Mutations in a minibinder designed against an ester cyclase

The starting design is an 80-residue minibinder that lays its N-terminal loop and first helix against the target, an ester cyclase from Actinomycetota. All structures and binding outcomes here are computed, not measured.

Target sequence: MPTNAEIITRFEHAFRAGDATVIDELCDPGLVDHTAPPGSPSTLAGFKDKATTFAHAFPDLVEDLQDIVADGDMVTTRWLITGTLRHTLMGIRAAGQTIRVDGMNFYRLRDGRITDTWTQFDAPALTSQLTIPQQPE

Starting binder: SEVDFDFDAQISEEFTESMLNEFIELMRNFKIVYGKEKALKILEEFYERLYKKKKESKDPEKFAKLMKKAAKFIEELKNE

Predicted complex (target, then binder):
């Protein structure tokens, strides 16, 4: 039986890869994404769309899982992601921008499945990194 | 070279309200980083591209609804 921390470790790898099949395996169908932007879907389908959109934009995306703490039905992670923008994301043209973004997630699980997610990250830093193009040669 | 927005690629027939909401969140962060004037300039260009898309689209009513939401956000940003 995998621990909740093992489930979340596998889940975050799948999320960064945009692997909707593994996301479906590890998440409750009624999952709530509590930090979806206002008016955006807070559903599992919306959450998977975020994963696949981001992974497409950054094909070399890598997560360094820096800390993971589990207690009861709750797990929290502290992570660092790095990657290179290769496809248009949120209207921003890909010009080889690199990103290096810290963040933290909080999860609730029930019966070995993720039921709730919260994500906080330095969104202004991500925006700044995406909007500073690579210098031409 | 300055950041280059590709609104033609962004605003396709498959552009959704969810995608608009994500762009709005990007623009809130853009305002934090670069200030209100620069954010509004980008948003006004975005709005013009929505209008052009509405005129060309197979579903102009979808884009009319998206334009209403974009206009509301632009007005809110102006008043902050």
């Amino acid at each position: 039986m995998p621990t909740n921390a093992e489930i979340i470790t596998r889940f975050e790898h799948a999320f960064r890869a945009g692997d909707a099949t593994v996301i479906d395996e590890l998440c409750d169908p009624g999952l709530v994404d509590h930090t979806a932007p206002p008016g955006s879907p807070s559903t599992l389908a919306g959450f998977k769309d975020k994963a696949t959109t981001f992974a497409h934009a950054f094909p070399d995306l890598v997560e360094d899982l820096q800390d993971i703490v589990a207690d009861g039905d709750m797990v929290t992670t502290r992570w660092l992601i790095t990657g290179t923008l290769r496809h248009t994301l949120m209207g921003i043209r890909a010009a080889g921008q690199t990103i290096r973004v810290d963040g933290m997630n909080f999860y609730r699980l029930r019966d070995g499945r993720i039921t709730d997610t919260w994500t906080q990250f330095d969104a202004p830093a991500l925006t700044s990194q995406l909007t500073i193009p690579q210098q031409p040669e | 070279s300055e950041v280059d927005f590709d609104f033609d690629a962004q605003i396709s027939e498959e552009f959704t309200e969810s995608m608009l909401n994500e762009f709005i969140e990007l623009m809130r962060n853009f305002k934090i980083v670069y200030g209100k004037e620069k954010a509004l300039k980008i948003l006004e260009e975005f709005y013009e591209r929505l209008y052009k898309k509405k005129k060309e689209s197979k579903d102009p009513e979808k884009f009319a609804k998206l334009m209403k939401k974009a206009a509301k956000f632009i007005e809110e940003l102006k008043n902050e």

In the binder's loop, D4 and D6 form salt bridges with target R93 and backbone hydrogen bonds with target R93 and G91, respectively, while F5 rests against target G91 and I92. The first helix runs past target residues P37 to P41, sets L26 against target M90, I92 and T127, and follows the target helix bearing P124 to T131. At its far end, binder Y34 hydrogen-bonds to target T131. Each step mutates the current lead, initially this design, and is compared with it.

Step 1. Once D4→F/D6→N/N21→Q/E25→A is introduced, the predicted interaction weakens sharply. No reliable binding geometry emerges, so the new contacts are unknown. The variant lacks both carboxylates that paired with target R93, a plausible cause, but it also alters the helix residues that met target G39 and P37. The starting design is kept.

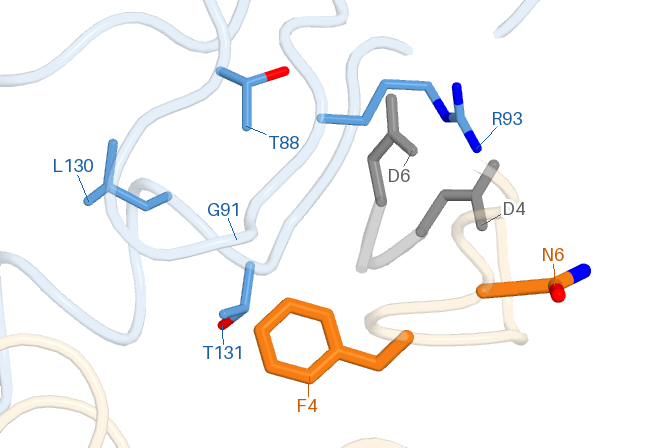
D4→F/D6→N laid onto the earlier pose near target G91 and R93, with old side chains gray, new ones orange and target residues blue. The close-ups each come from a single predicted structure, whose polar contacts are dashed; the text goes by what most predictions agree on, which may be fewer bonds.

Step 2. Q10→N/L26→I/V33→M pushes predicted binding far downward, and the variant is dropped. It cannot be placed on the target with confidence. Previously Q10 met target G91, L26 met target M90, I92 and T127, and V33 met target P124 and S128. Isoleucine branches closer to the backbone than leucine and may fit that nonpolar patch less well, although any of these mutations could be responsible.

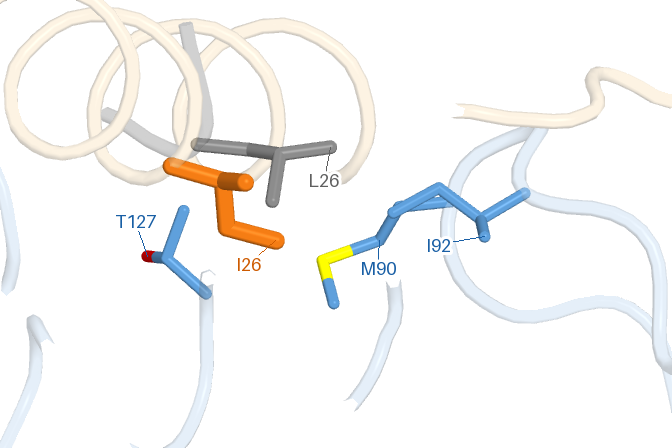
L26→I beside target M90, I92 and T127.

Step 3. Under S1→L/F5→L/F23→Y/E25→K, expected affinity falls steeply. Again the model settles on no dependable arrangement. Binder S1 and F23 only grazed the target, whereas F5 lay against target G91 and I92, and E25 against target P37. Losing the F5 ring or reversing the charge at position 25 could each contribute. The current lead stands.

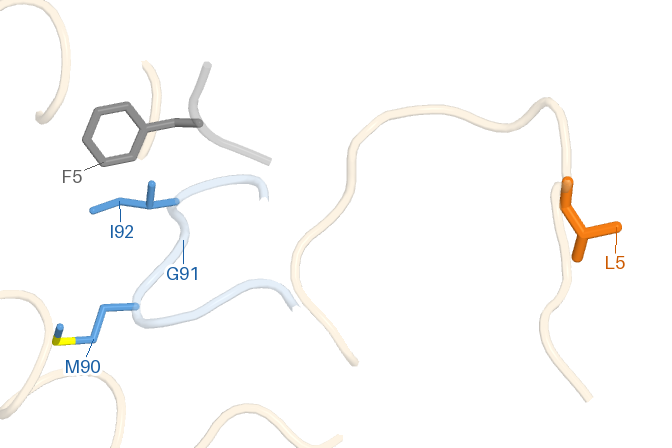
F5→L laid onto the earlier pose, with target M90, G91 and I92.

Step 4. Variant E25→S is predicted to preserve affinity, more or less. The glutamate leaned on target P37, which the shorter serine hardly reaches. This suggests that neither that contact nor the negative charge contributes much. With no clear gain, the mutation is not carried forward.

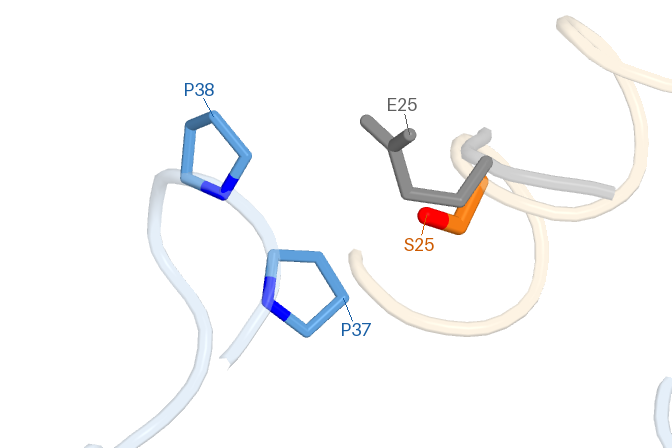
E25→S next to target P37 and P38.

Step 5. Once Q10→F is introduced, the modelled interaction strengthens, and the variant becomes the current lead. The glutamine in this binder loop position contacted target G91, and the phenylalanine covers M90 as well. Glycine leaves its backbone exposed and methionine offers a pliable nonpolar surface, so a flat hydrophobic ring probably suits the spot better than a polar amide.

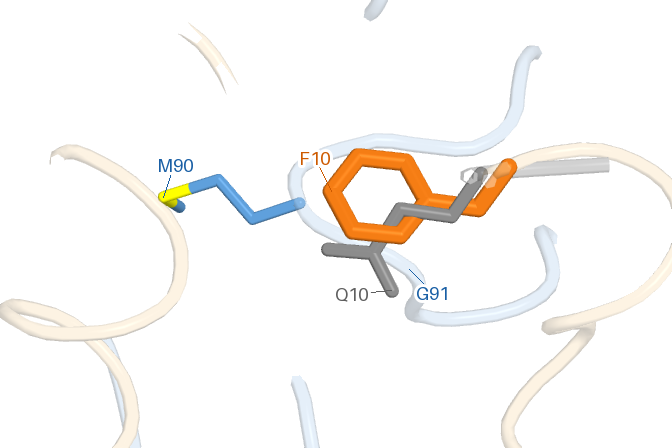
Q10→F alongside target M90 and G91.

Step 6. Y34→I drives predicted binding far downward and is set aside. Tyrosine lay against target T131 and hydrogen-bonded to it, while the shorter, nonpolar isoleucine makes no lasting contact. Binder N29 and I32 also leave target P124, and L26 leaves target T127. New contacts from the binder's N-terminus, including a backbone hydrogen bond between E2 and target I132, do not compensate. Position 34 appears to help seat the whole helix.

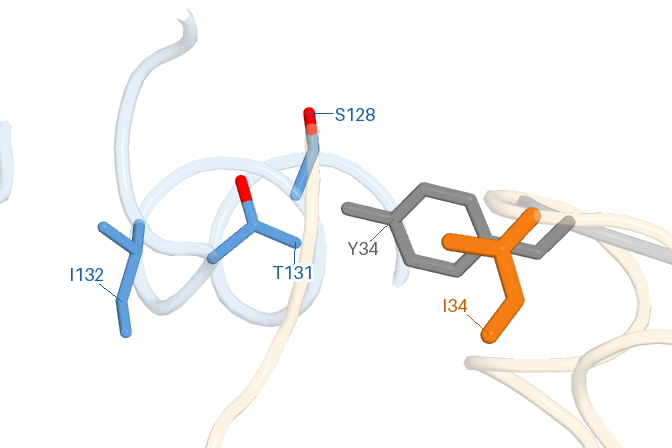
Y34→I near target S128, T131 and I132.

Step 7. Under F10→M/S12→T/T16→S/E56→K, predicted affinity goes down, so the current lead is retained. Methionine meets target M90 and G91 just as phenylalanine did, and the other mutated positions stay off the interface. A rigid ring may cover this surface better than a flexible chain, but the contacts alone do not explain the decline.

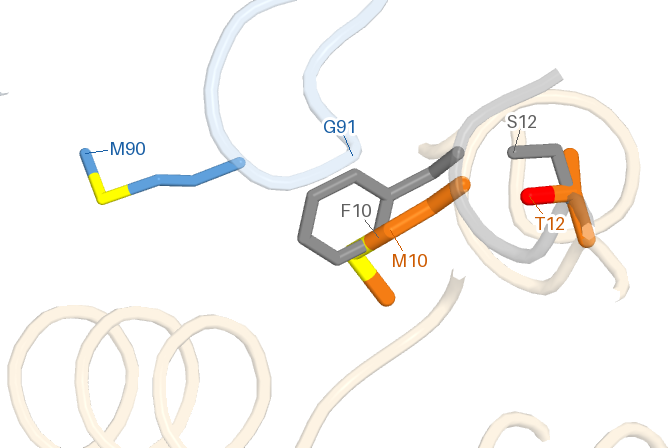
F10→M/S12→T, shown with target M90 and G91.

Step 8. Variant S1→Q/E14→D/Y34→M is computed to lower affinity and is not kept. Methionine reaches target I132 but gives up the contact and hydrogen bond with T131, and binder N29 and I32 again come away from target P124. Position 1 loses only a glancing contact, and position 14 makes none. The resemblance to step 6 suggests that a purely nonpolar side chain is insufficient at position 34.

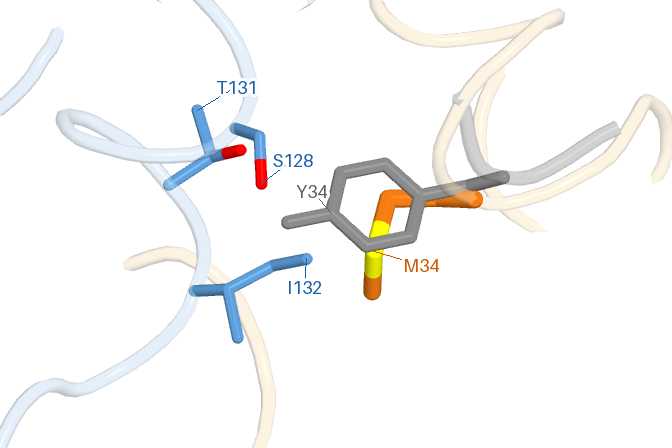
Y34→M with target S128, T131 and I132.

Step 9. Once S1→F/E2→M/F30→L/V33→M is introduced, the predicted interaction weakens, leaving the current lead in place. The smaller L30 keeps target T127 but loses T131, and M33 trades target P124 for T127 while keeping S128. Binder N29 separates from target A123 and P124, and E25 from target P37. The mutated N-terminal residues make fleeting contact at most, so a poorer fit between the helices is the likelier explanation.

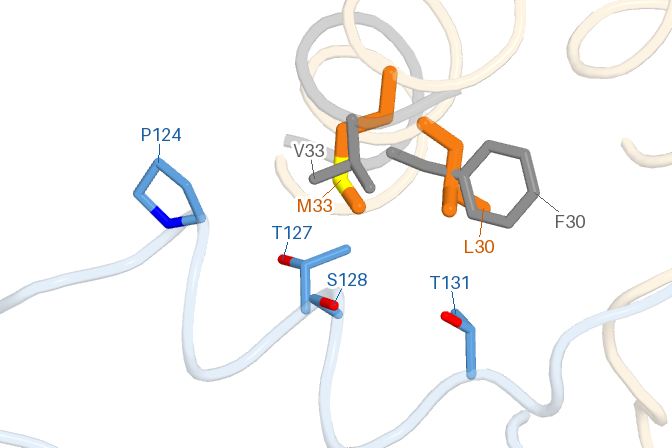
V33→M/F30→L facing target P124, T127, S128 and T131.

Step 10. E22→M/L26→F/Y34→H pushes predicted binding upward, and all three mutations enter the current lead. Where E22 met only target M90, methionine also lies against K50 and T53. F26 keeps leucine's partners, target M90, I92 and T127, and adds T131. H34 preserves the hydrogen bond to target T131 and also touches I132, while binder S18 gains a hydrogen bond to target D49. Fuller nonpolar coverage around M90 probably helps, though the individual contributions cannot be separated.

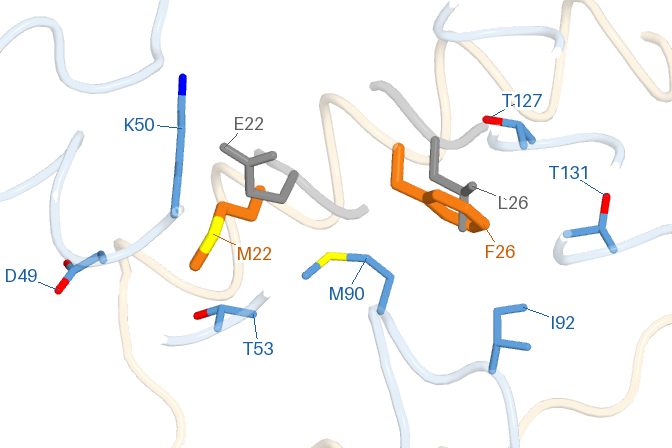
L26→F/E22→M among target K50, T53, M90, I92, T127 and T131.

Step 11. Under E14→D/E25→N/I42→A/R49→A, expected affinity goes up, and this variant takes over as the current lead. N25 touches target P37 as the glutamate did. Binder position 14, in the loop, and positions 42 and 49, in the second helix, make no persistent target contact before or after. Binder F26 even loses its contact with target T131, so the contacts leave this gain unexplained.

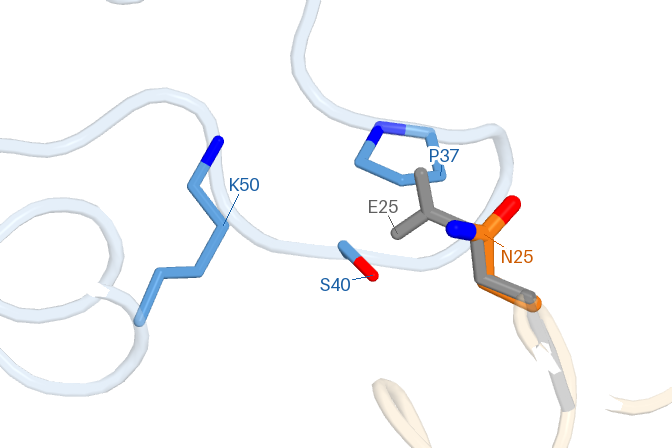
E25→N near target P37, S40 and K50.

Step 12. Variant D4→N/D6→E/F7→Y/F23→I is predicted to lower affinity greatly and is discarded. N4 retains the backbone hydrogen bond to target R93 but, being neutral, loses the salt bridge. E6 keeps its own salt bridge and adds a hydrogen bond to target T88. Y7 and I23 still meet target G91 and M90, respectively, while binder F10 leaves target G91 and picks up T88 and L89. The lost charge pair and the rearranged loop contacts are both plausible causes.

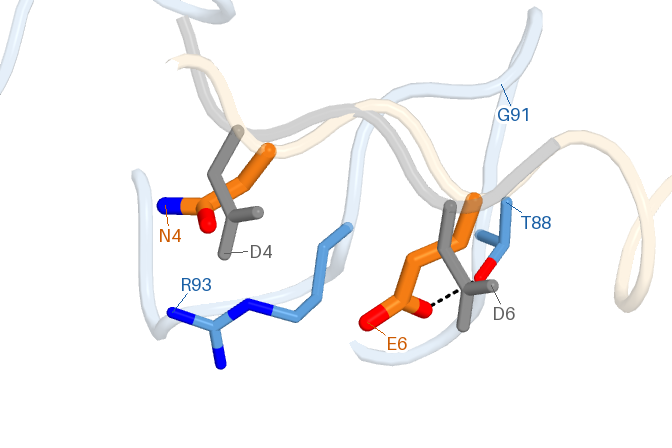
D6→E/D4→N beside target T88, G91 and R93.

Step 13. Once F10→W/F26→Y/V33→T is introduced, the modelled interaction weakens severely, and the current lead stands. The binder relocates: W10 meets target F106, Y26 lies by target G103, M104 and F121, and T33 only brushes target D122. Binder D6 loses its salt bridge to target R93. Extra bulk at position 10 or hydroxyls at 26 and 33 may be poorly tolerated on the original, largely nonpolar surface.

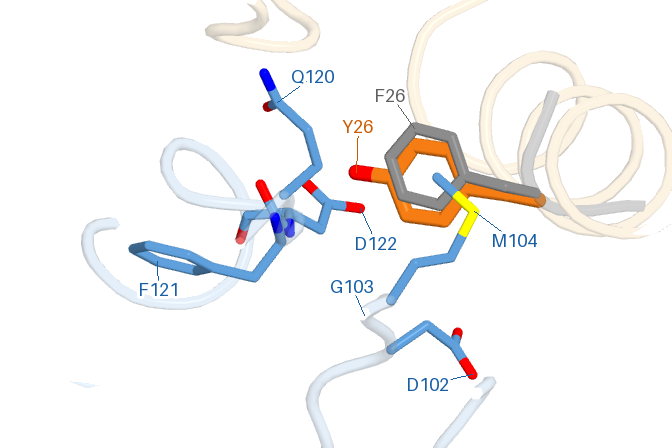
F26→Y near target G103, M104 and F121, with the old binder laid onto the new pose.

Step 14. F5→H/D6→N/F10→E/N29→Q sends predicted binding far downward and is not adopted. The complex is too uncertain for contacts to be read. The mutations replace the phenylalanines that covered target M90 to I92 with polar residues, remove a charge facing target R93, and lengthen the side chain beside target A123 and T127. The loop probably loses both nonpolar and electrostatic support.

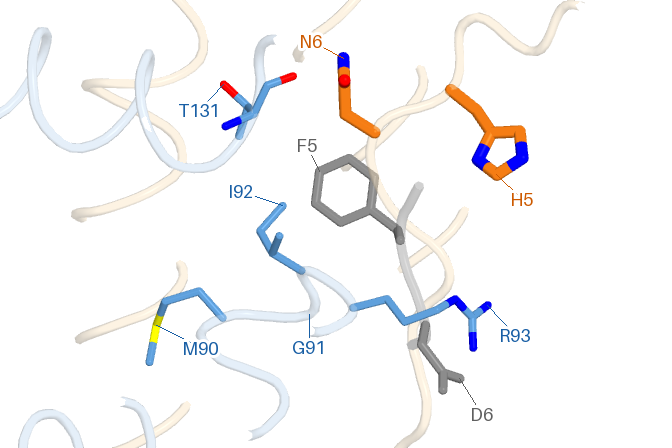
D6→N/F5→H laid onto the earlier pose near target G91, I92 and R93.

Step 15. Under D4→Y/D6→E/I32→T, computed affinity goes down, and the current lead is unchanged. Y4 keeps the backbone hydrogen bond to target R93 without the salt bridge, and T32 loses isoleucine's contact with target P124. E6 again bonds to both target R93 and T88, and binder N21 gains a hydrogen bond to the backbone of target G39. As in step 12, added hydrogen bonds seem not to offset the losses.

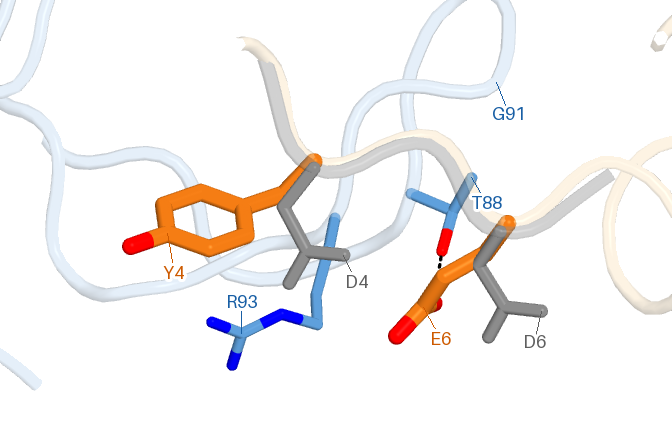
D4→Y/D6→E with target T88, G91 and R93.

Step 16. Variant F5→D/D6→S/M22→K/R28→Y is predicted to lower affinity drastically and is dropped. It yields no trustworthy pose. The loop loses its ring against target G91 and I92 and the D6 charge facing target R93. Lysine at position 22 would bring a positive charge near target K50 and M90, which may also be unfavorable. Binder R28 had only skimmed target P38.

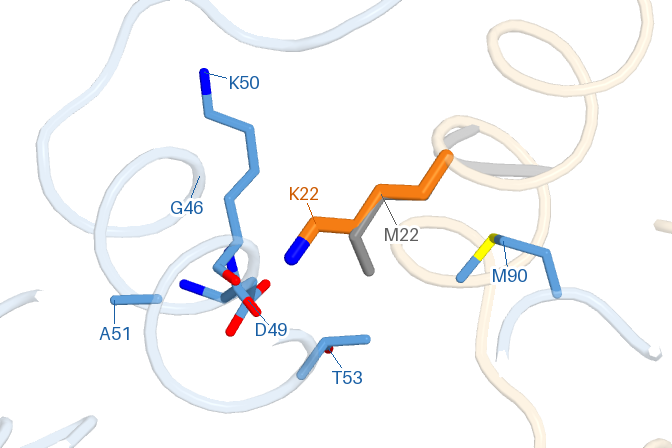
M22→K laid onto the earlier pose among target D49, K50, T53 and M90.

Step 17. Once V3→N/D6→Y/V33→S is introduced, the predicted interaction weakens greatly, so the current lead remains. The binder moves, leaving N3 clear of the target and Y6 and S33 just grazing target Q120 and D122, respectively. Even the unmutated D4 loses its salt bridge to target R93. Removing the D6 charge together with the valines that met target T131 and P124 may leave too little to hold the original placement.

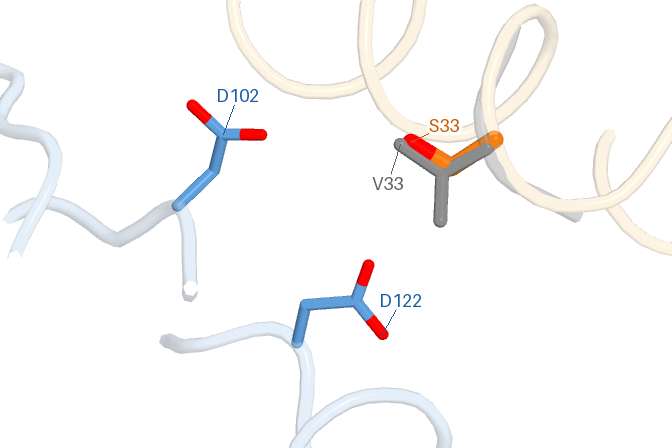
V33→S near target D102 and D122, with the old binder laid onto the new pose.

Step 18. D6→Y/F10→V/M22→H pushes expected binding far downward and is not carried forward. Y6 takes over the backbone hydrogen bond to target R93 from binder D4 and lies against target T131 and P133, suggesting that the loop has slipped out of register. V10 no longer holds any contact, and H22 only brushes target S40 and M90. Much of the nonpolar cover over M90 is thus gone.

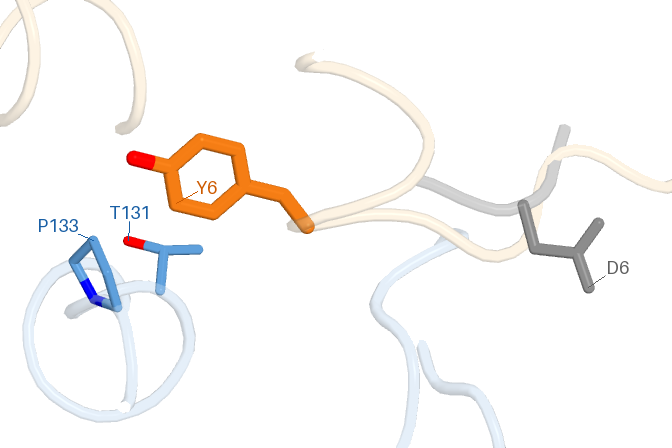
D6→Y by target T131 and P133, with the old binder laid onto the new pose.

Step 19. Under F10→V/F26→A/N29→L, predicted affinity drops steeply, and the current lead is kept. No credible placement is found. Valine and alanine are much smaller than the rings that covered target M90, G91, I92 and T127, which probably leaves gaps. Leucine also replaces the polar amide beside target A123 and T127, with an effect that cannot be singled out.

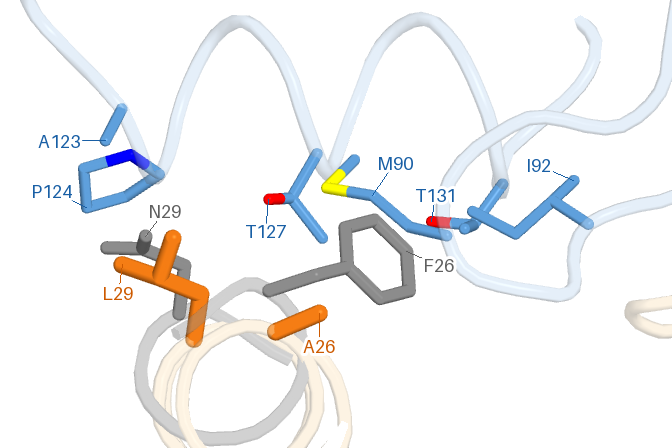
N29→L/F26→A with target M90, I92, A123 and T127.

The best design overall comes from step 11 and combines Q10→F/E14→D/E22→M/E25→N/L26→F/Y34→H/I42→A/R49→A. Its interface is modelled with confidence, and it is predicted to bind far better than the starting design.

Final binder: SEVDFDFDAFISEDFTESMLNMFINFMRNFKIVHGKEKALKALEEFYEALYKKKKESKDPEKFAKLMKKAAKFIEELKNE

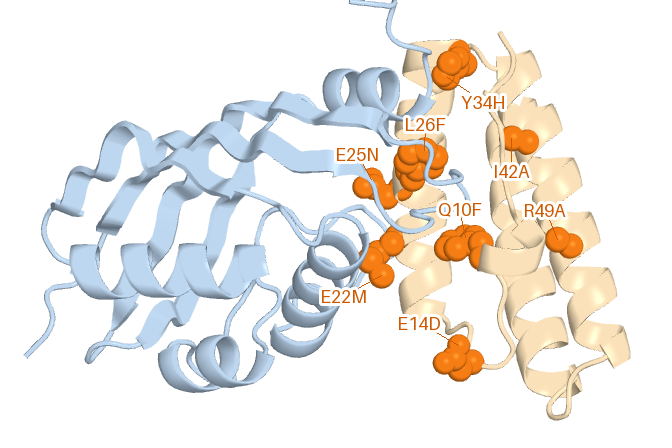
The final complex, with the target pale blue, the binder pale orange and side chains that differ from the start shown as orange spheres.

The predictions favor a binder that surrounds target M90, G91 and I92 with large nonpolar side chains: phenylalanine at positions 5, 10 and 26, and methionine at 22, which also reaches target K50 and T53. Only the gain from F10 is shown in isolation. Next to this patch, they favor aspartates at binder positions 4 and 6, pairing with target R93 while their backbones hydrogen-bond to the target loop. Every variant that alters either aspartate fares worse, although each carries other mutations too.

Along the target helix from P124 to T131, the predictions favor nonpolar F30, I32 and V33 on the binder, followed at position 34 by a ring able to hydrogen-bond to target T131, such as histidine or tyrosine. Binder position 25 is more tolerant, accepting small neutral polar residues. They disfavor purely nonpolar replacements at position 34, removing the charges that face target R93, and smaller or more polar substitutes for the binder's nonpolar residues around target M90.